How does a binder cover the greasy side chains of a protein surface without stranding the polar and charged groups between them? That is the problem posed by this site on a GRAM domain-containing protein from Bacteroidota, which spans several strands and their neighboring loops. The binder is a nanobody, numbered sequentially along its chain, as is the target. All structures and binding outcomes here come from calculation, not from experiment.

Target sequence: MMTVKLYENETVLKAANTSYYDSTAQVDGKLILTNQRIYFKTMTEEKKHIDFEILPNQIKEVMFFNTWKIIPNGLSVITKEGKELKFLVKNRDQWCLMINKMY

Starting nanobody, the first running best: QVQLQESGGGLVQAGGSLRLSCTASGRDFSSYPMGWFRQAPGKDREFVAAILTIDDDTDNAGSVKGRFTISRDNAKNTVYLQMNSLKPEDTAVYYCAAERIIGLPGSPSIIYWGQGTQVTVSS

Co-folded model of the target and the binder:
Amino acid sequence: MMTVKLYENETVLKAANTSYYDSTAQVDGKLILTNQRIYFKTMTEEKKHIDFEILPNQIKEVMFFNTWKIIPNGLSVITKEGKELKFLVKNRDQWCLMINKMY
Amino acid sequence: QVQLQESGGGLVQAGGSLRLSCTASGRDFSSYPMGWFRQAPGKDREFVAAILTIDDDTDNAGSVKGRFTISRDNAKNTVYLQMNSLKPEDTAVYYCAAERIIGLPGSPSIIYWGQGTQVTVSS
Repeated sequence: MMTVKLYENETVLKAANTSYYDSTAQVDGKLILTNQRIYFKTMTEEKKHIDFEILPNQIKEVMFFNTWKIIPNGLSVITKEGKELKFLVKNRDQWCLMINKMY
Repeated sequence: QVQLQESGGGLVQAGGSLRLSCTASGRDFSSYPMGWFRQAPGKDREFVAAILTIDDDTDNAGSVKGRFTISRDNAKNTVYLQMNSLKPEDTAVYYCAAERIIGLPGSPSIIYWGQGTQVTVSS
């Protein structure tokens, strides 16, 4: 069970289970979009140090990638620092649309 | 040394059922997509079914939707394909696949394949 403390006037707009991949991590968790940020929460307390947020001013672009070049379930958030944060999600078009409204 | 080993193929009459298994060794694939492809004689390898996320989210090719069910047992590092209502058109070599997503920017995924198992559906 995931608990994320919301800021004042923060509401959750979308949340889903996801698998997350970066240069050091391959971990399951929840991807959460609020009116203020994107948040990734790991499934277990032992991995909570991997949890992170992405603020709108950190986002350079959102890109797609496909599993086996066929299945349209990959979403990458590219930060202005050049990091690529990869997620597998359902309905990636909706995620992309909603995230693009933030930055 | 990642290996994917398929089993469960064989000869079956149309309308029958088979269950394929694929056990992975050398790596835990519970956080990675796994799935099945097939290749009939004279045709390109085609997608059949996948199990994609920790929710056991699945995707099936239209030609097998409603007839084939993919499932996974992470404790055994094994993915299954239950094939019901088999048709002669399902005759093919079936390959297990796994995709290791590399988190480095610009790095392509690594795709692992099994050796294949023959499924033959007679009329």

## Position 97

Binder Ala97, in CDR3, rests against target Trp68. What happens on changing Ala97 to Met?

The design comes out far behind in the prediction, with no reliable placement on the target. Several binder residues already surround Trp68, so there is probably no room for a longer side chain.

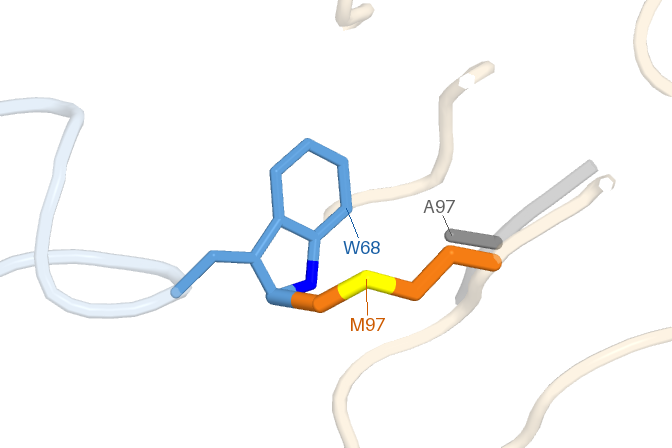
Ala97 to Met beside Trp68, with the old side chain gray, the new one orange and target residues blue. Here and below, any dashes link polar atoms that lie close in one sampled model; the description keeps to bonds found in a majority of the models.

## Position 52

In CDR2, Leu52 touches target Ile71. How does Leu52 to Lys fare?

The prediction puts it about level, and the running best stands. Lysine lies against target Asn73 instead. Binder Thr53 gains a hydrogen bond to target Ser19 while binder Ser31 loses one to target Asp28, so gains and losses may cancel.

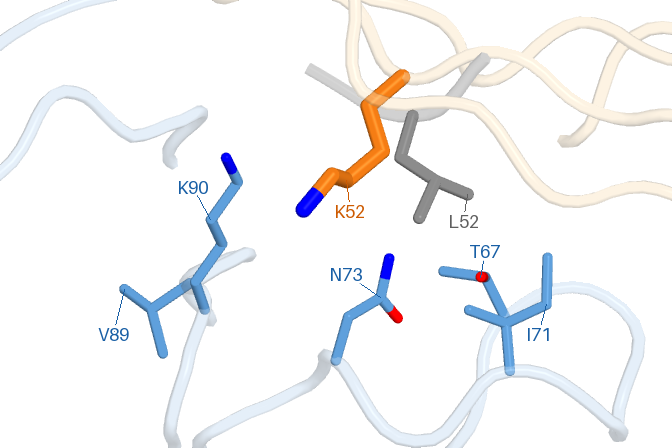
Leu52 to Lys, with target Thr67, Ile71, Asn73 and Lys90.

## Position 54

Binder Ile54 leans on target Asp28. What does Ile54 to Phe do?

This design comes out ahead in the prediction and becomes the running best. The ring keeps Asp28 and reaches target Asn17 and Met43. Covering more surface plausibly outweighs the contact lost between binder Leu104 and target Ser23.

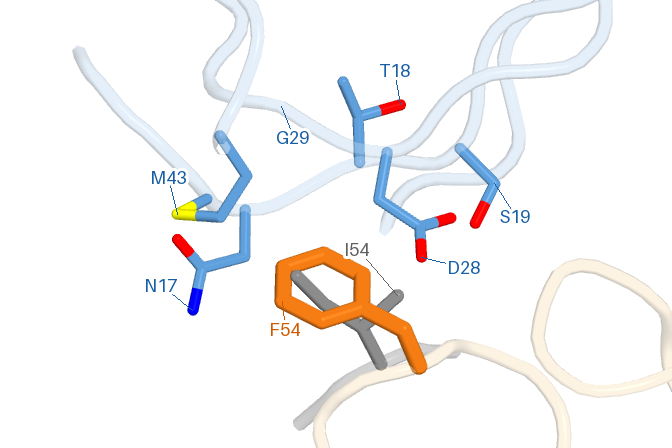
Ile54 to Phe, with target Asn17, Asp28 and Met43.

## Positions 31 and 54

In CDR1, Ser31 hydrogen-bonds to target Asp28 and, through its backbone, to target Tyr21. Phe54 covers Asn17, Asp28 and Met43. What follows from Ser31 to Thr with Phe54 to Ile?

The pair comes out behind in the prediction. Thr31 keeps the backbone bond and touches target Val27 but loses the Asp28 bond, while Ile54 meets target Asn17, Thr18 and Leu88. Undoing the previous gain could explain the drop, so threonine cannot be judged separately.

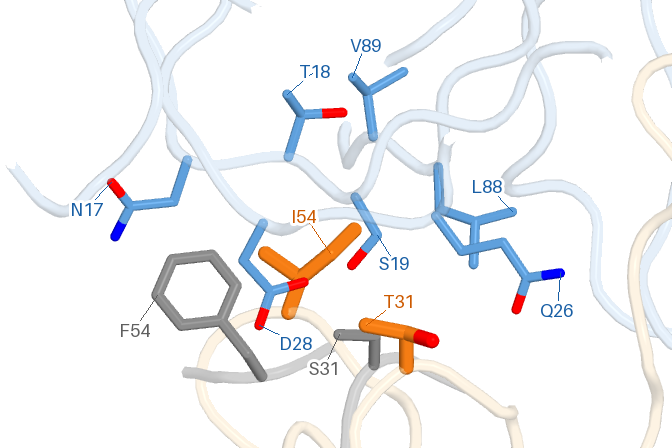
Phe54 to Ile and Ser31 to Thr, with target Asn17, Thr18, Asp28 and Leu88.

## Positions 101 and 105

Binder Ile101 sits against target Tyr21 and Leu88, and Pro105 against target Glu84. Where do Ile101 to Val and Pro105 to Asn leave the design?

It lands far behind in the prediction. Valine keeps Tyr21 but loses Leu88, and asparagine only grazes Glu84. Reduced hydrophobic contact, a loop loosened by losing proline, or both may be responsible.

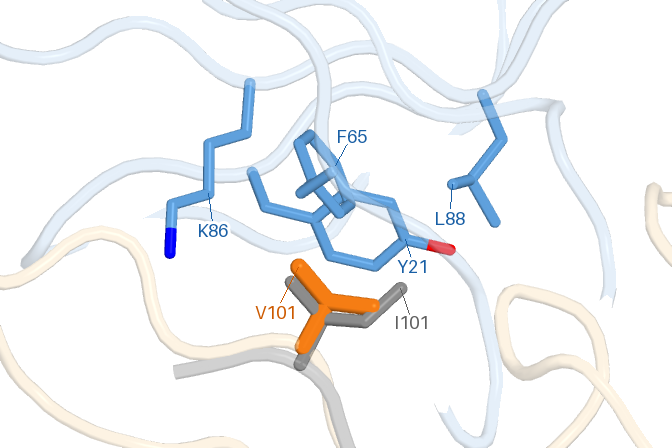
Ile101 to Val, with target Tyr21, Phe65 and Leu88.

## Positions 31 and 35

Binder Ser31 bonds to Tyr21 and Asp28, while Gly35 just brushes Trp68. What comes of Ser31 to Phe with Gly35 to Asn?

In the prediction the design comes out far behind, and its binding geometry is uncertain. Phenylalanine lacks serine's hydroxyl, and asparagine may crowd the space near Trp68, but neither change is tested alone.

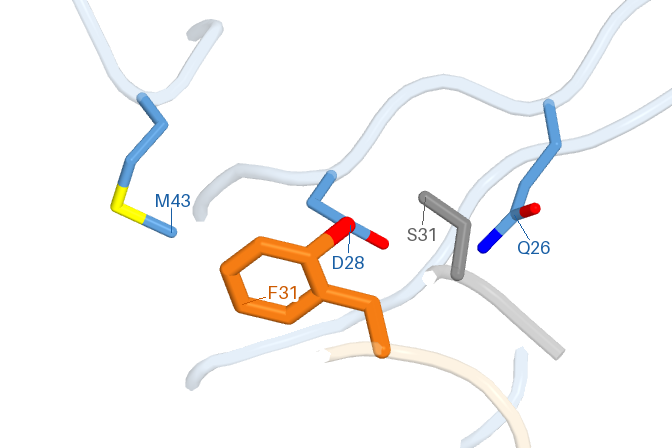
Ser31 to Phe, with target Gln26, Asp28 and Met43.

## Positions 31 and 101

Binder Ser31 has those same bonds, and Ile101 contacts Tyr21 and Leu88. How about Ser31 to Asp with Ile101 to Tyr?

This pair comes out far behind in the prediction, leaving no trustworthy complex to inspect. Aspartate would bring a like charge near target Asp28, and tyrosine may be too large for isoleucine's place. Either could account for the result.

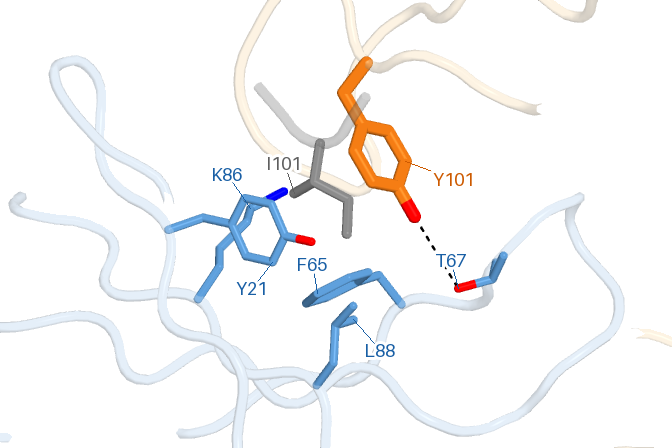
Ile101 to Tyr, with target Tyr21, Phe65 and Leu88.

## Positions 98 and 107

Binder Ala98 makes only glancing contact with Trp68, as does Ser107 with target Lys86. What is the effect of Ala98 to Pro and Ser107 to Phe?

The prediction puts the design far behind and cannot place it with confidence. Proline removes a backbone hydrogen-bond donor and phenylalanine adds bulk, so either might distort CDR3.

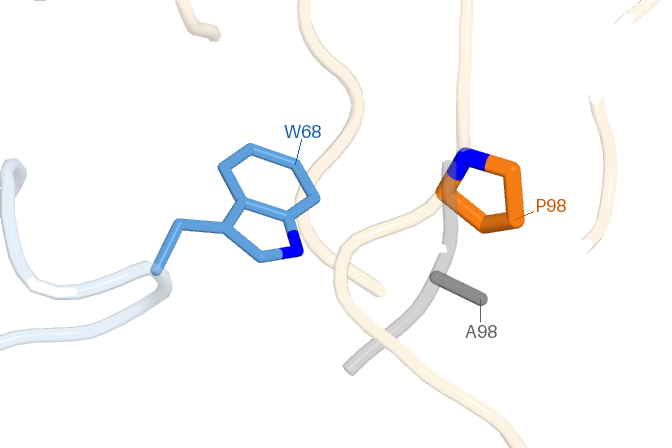
Ala98 to Pro, beside target Trp68.

## Positions 31 and 52

Binder Ser31 bonds to Tyr21 and Asp28, and Leu52 touches Ile71. How does Ser31 to Thr fare alongside Leu52 to Tyr?

Together they come out ahead in the prediction, and both enter the running best. Tyr52 hydrogen-bonds to target Thr67 and Trp68 and lies against Thr67 and Leu88. Thr31 gives up serine's bonds and only skims target Gln26, but binder Thr53 now bonds to Ser19 and Asp28, and binder Asp59 takes up Ile71. Tyrosine's ring and hydroxyl seem suited to this mixed surface, though the credit belongs to the pair.

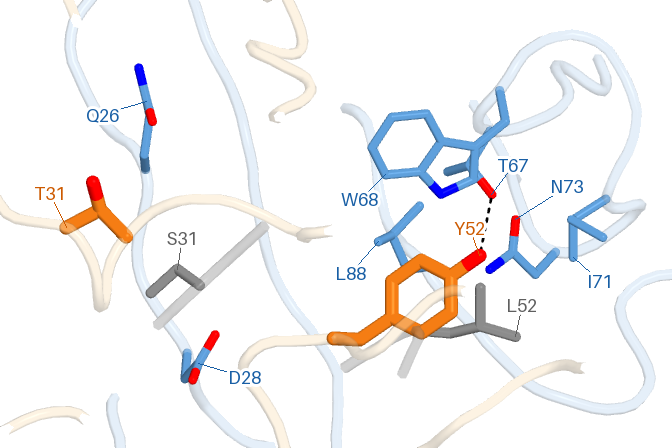
Leu52 to Tyr and Ser31 to Thr, with target Gln26, Thr67, Trp68 and Leu88.

## Positions 52 and 102

Binder Tyr52 engages Thr67, Trp68 and Leu88, while the backbone of Ile102 hydrogen-bonds to Lys86. What happens with Tyr52 to Leu and Ile102 to Val?

The design comes out far behind in the prediction. Leucine returns to Ile71, and the hydrogen bonds of both Tyr52 and Thr53 disappear. Val102 keeps the backbone bond, making position 52 the likelier cause.

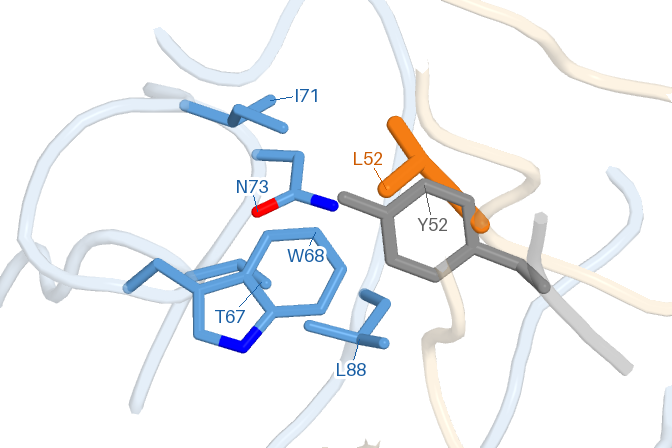
Tyr52 to Leu, with target Thr67, Trp68, Ile71 and Leu88.

## Position 52 alone

Binder Tyr52 bonds to Thr67 and Trp68 and touches Leu88. What does Tyr52 to Ile do by itself?

It leaves the design far behind in the prediction. Isoleucine makes only faint contact with target Ser19, Asn73 and Leu88. This single change shows that the running best depends on tyrosine, probably for its reach and hydrogen bonding.

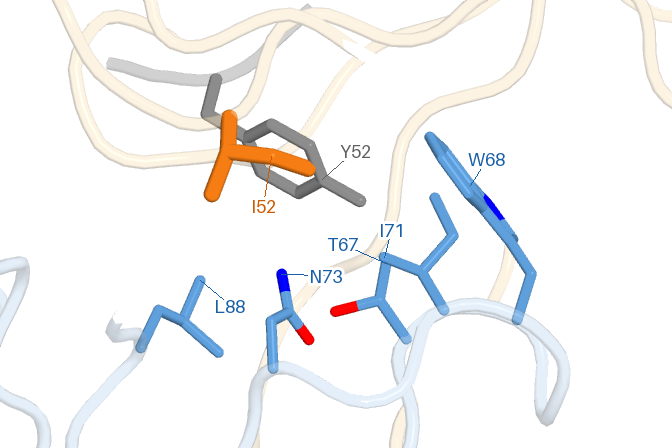
Tyr52 to Ile, with target Thr67, Trp68, Asn73 and Leu88.

## Positions 35 and 105

Binder Gly35 lies at the edge of Trp68, and Pro105 rests on Glu84. What follows from Gly35 to Glu with Pro105 to Leu?

Far behind is where the prediction puts this design, with no dependable binding arrangement. Glutamate may force charge and bulk into a tight space, and losing proline may unsettle CDR3. Their effects cannot be separated.

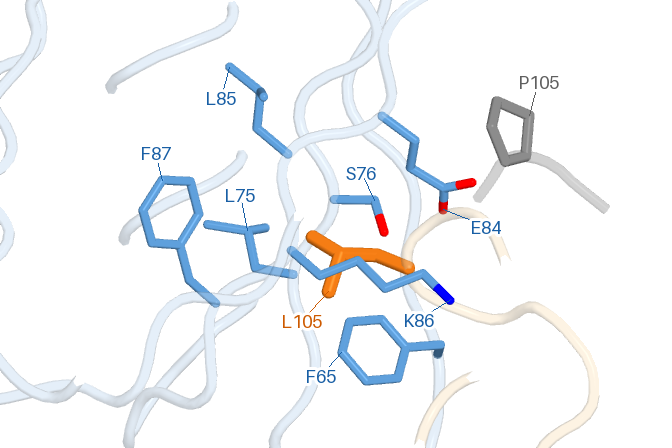
Pro105 to Leu, laid onto the earlier design's pose, with target Phe65, Glu84 and Lys86.

## Positions 54 and 102

In the current running best, Phe54 touches Asn17, Thr18 and Leu88, and Ile102 makes its backbone bond to Lys86. How do Phe54 to Val and Ile102 to Val fare?

They come out ahead in the prediction and are both carried forward. Val54 contacts Asn17, Thr18 and Asp28. Val102 keeps the bond and adds contact with Ser23, while binder Gly103 gains a backbone-to-backbone hydrogen bond with target Asp22. Smaller side chains may let the loops settle closer, though neither change is isolated. Since phenylalanine beat isoleucine earlier, the preference at 54 may depend on its surroundings.

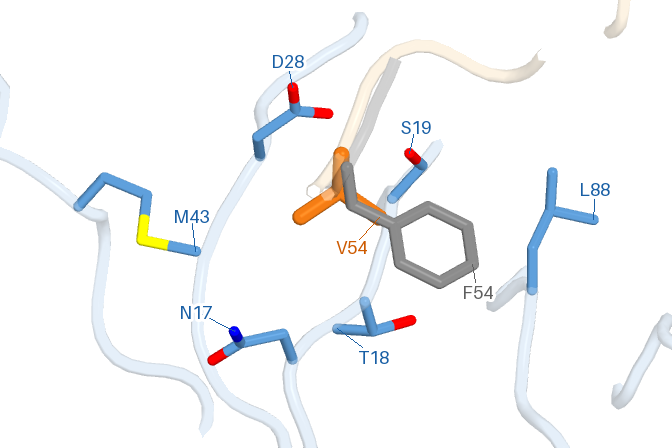
Phe54 to Val, with target Asn17, Thr18, Asp28 and Leu88.

## Position 99

Binder Glu99 lies against Thr67 and Trp68 and hydrogen-bonds to the backbone of Trp68. What results from Glu99 to Leu?

The design comes out behind in the prediction. Leucine touches both residues, but its side chain cannot form a hydrogen bond. That loss probably matters, and new bonds from the CDR3 backbone to Glu84 and Lys86 do not make up the difference.

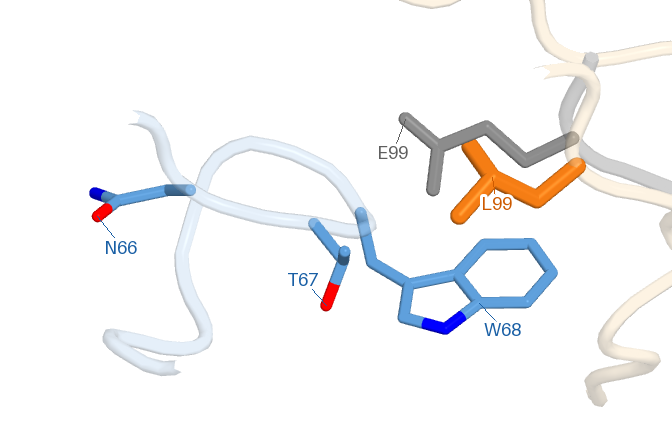
Glu99 to Leu, with target Asn66, Thr67 and Trp68.

## Position 34

Binder Met34 has only marginal contact with Trp68. What does Met34 to Phe do?

The prediction is essentially unchanged, and methionine stays. Phenylalanine is just as marginal, probably because this side chain points into the nanobody's core.

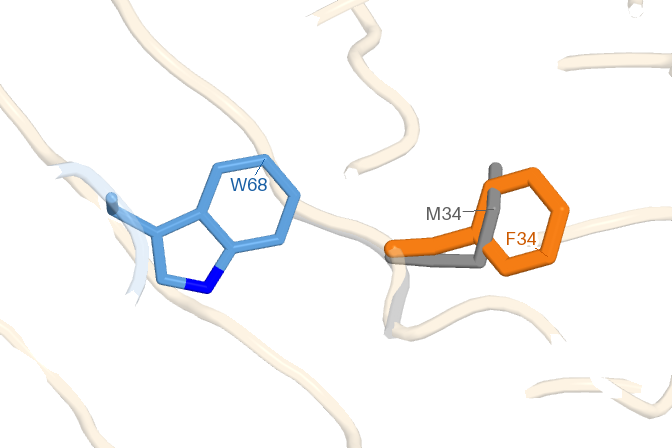
Met34 to Phe, near target Trp68.

## Positions 35 and 55

Binder Gly35 brushes Trp68, while Asp55 touches and hydrogen-bonds to Asn17. What comes of Gly35 to Tyr with Asp55 to Glu?

The combination comes out far behind in the prediction, without a credible docked structure. A longer acid might miss Asn17, but crowding at 35 would fit every design that replaces this glycine. Each also carries another change, so that remains an inference.

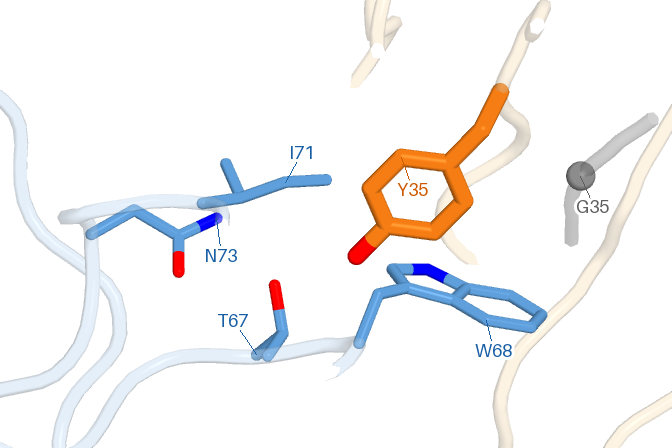
Gly35 to Tyr, with target Thr67, Trp68 and Ile71.

## Position 57

Binder Asp57 forms a salt bridge with target Lys90. How does Asp57 to Glu compare?

It comes out about even in the prediction, so aspartate remains. Glutamate keeps the bridge and also lies against Lys90, whose flexible side chain can presumably meet either acid.

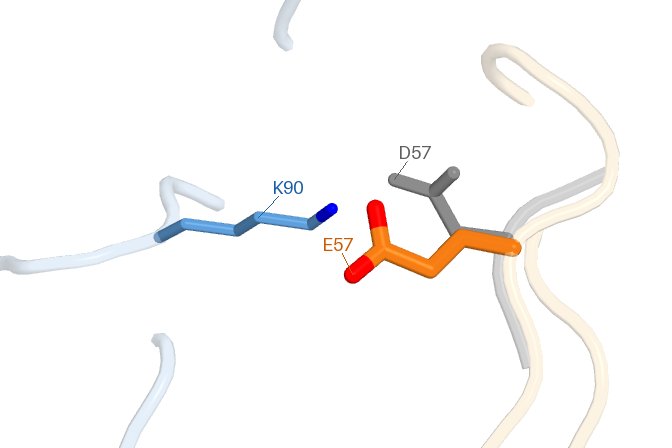
Asp57 to Glu, beside target Lys90.

## The overall best

The best design carries Ser31 to Thr, Leu52 to Tyr, Ile54 to Val and Ile102 to Val. It comes out far ahead of the start in the prediction, with a confidently modelled interface.

Its sequence: QVQLQESGGGLVQAGGSLRLSCTASGRDFSTYPMGWFRQAPGKDREFVAAIYTVDDDTDNAGSVKGRFTISRDNAKNTVYLQMNSLKPEDTAVYYCAAERIVGLPGSPSIIYWGQGTQVTVSS

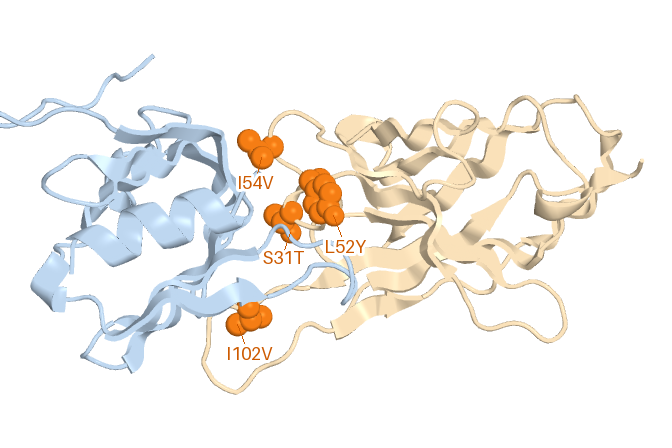
The final complex, with the target pale blue, the binder pale orange and side chains that differ from the start as orange spheres.

The predictions favor a close hydrophobic enclosure for target Trp68, made by binder Phe37, Phe47, Ala50, Ala97 and Ile111, with Glu99 bonding to the tryptophan's backbone. They favor tyrosine at binder position 52, bonding to target Thr67 and covering Leu88, and Ile101 against target Tyr21, Phe65 and Leu88.

Around that center, the favored design matches polar groups: binder Thr53 with target Ser19 and Asp28, binder Asp55 with target Asn17, and either acid at 57 with target Lys90. Valines at 54 and 102 do well together, with the CDR3 backbone bonding to target Asp22, Ser23 and Lys86.

The predictions argue against a long side chain at 97 and against purely aliphatic replacements for Tyr52 or Glu99. Less certainly, because the evidence comes from paired changes, they discourage replacing Gly35, Ile101 or Pro105, putting proline at 98, or putting bulk or negative charge at 31.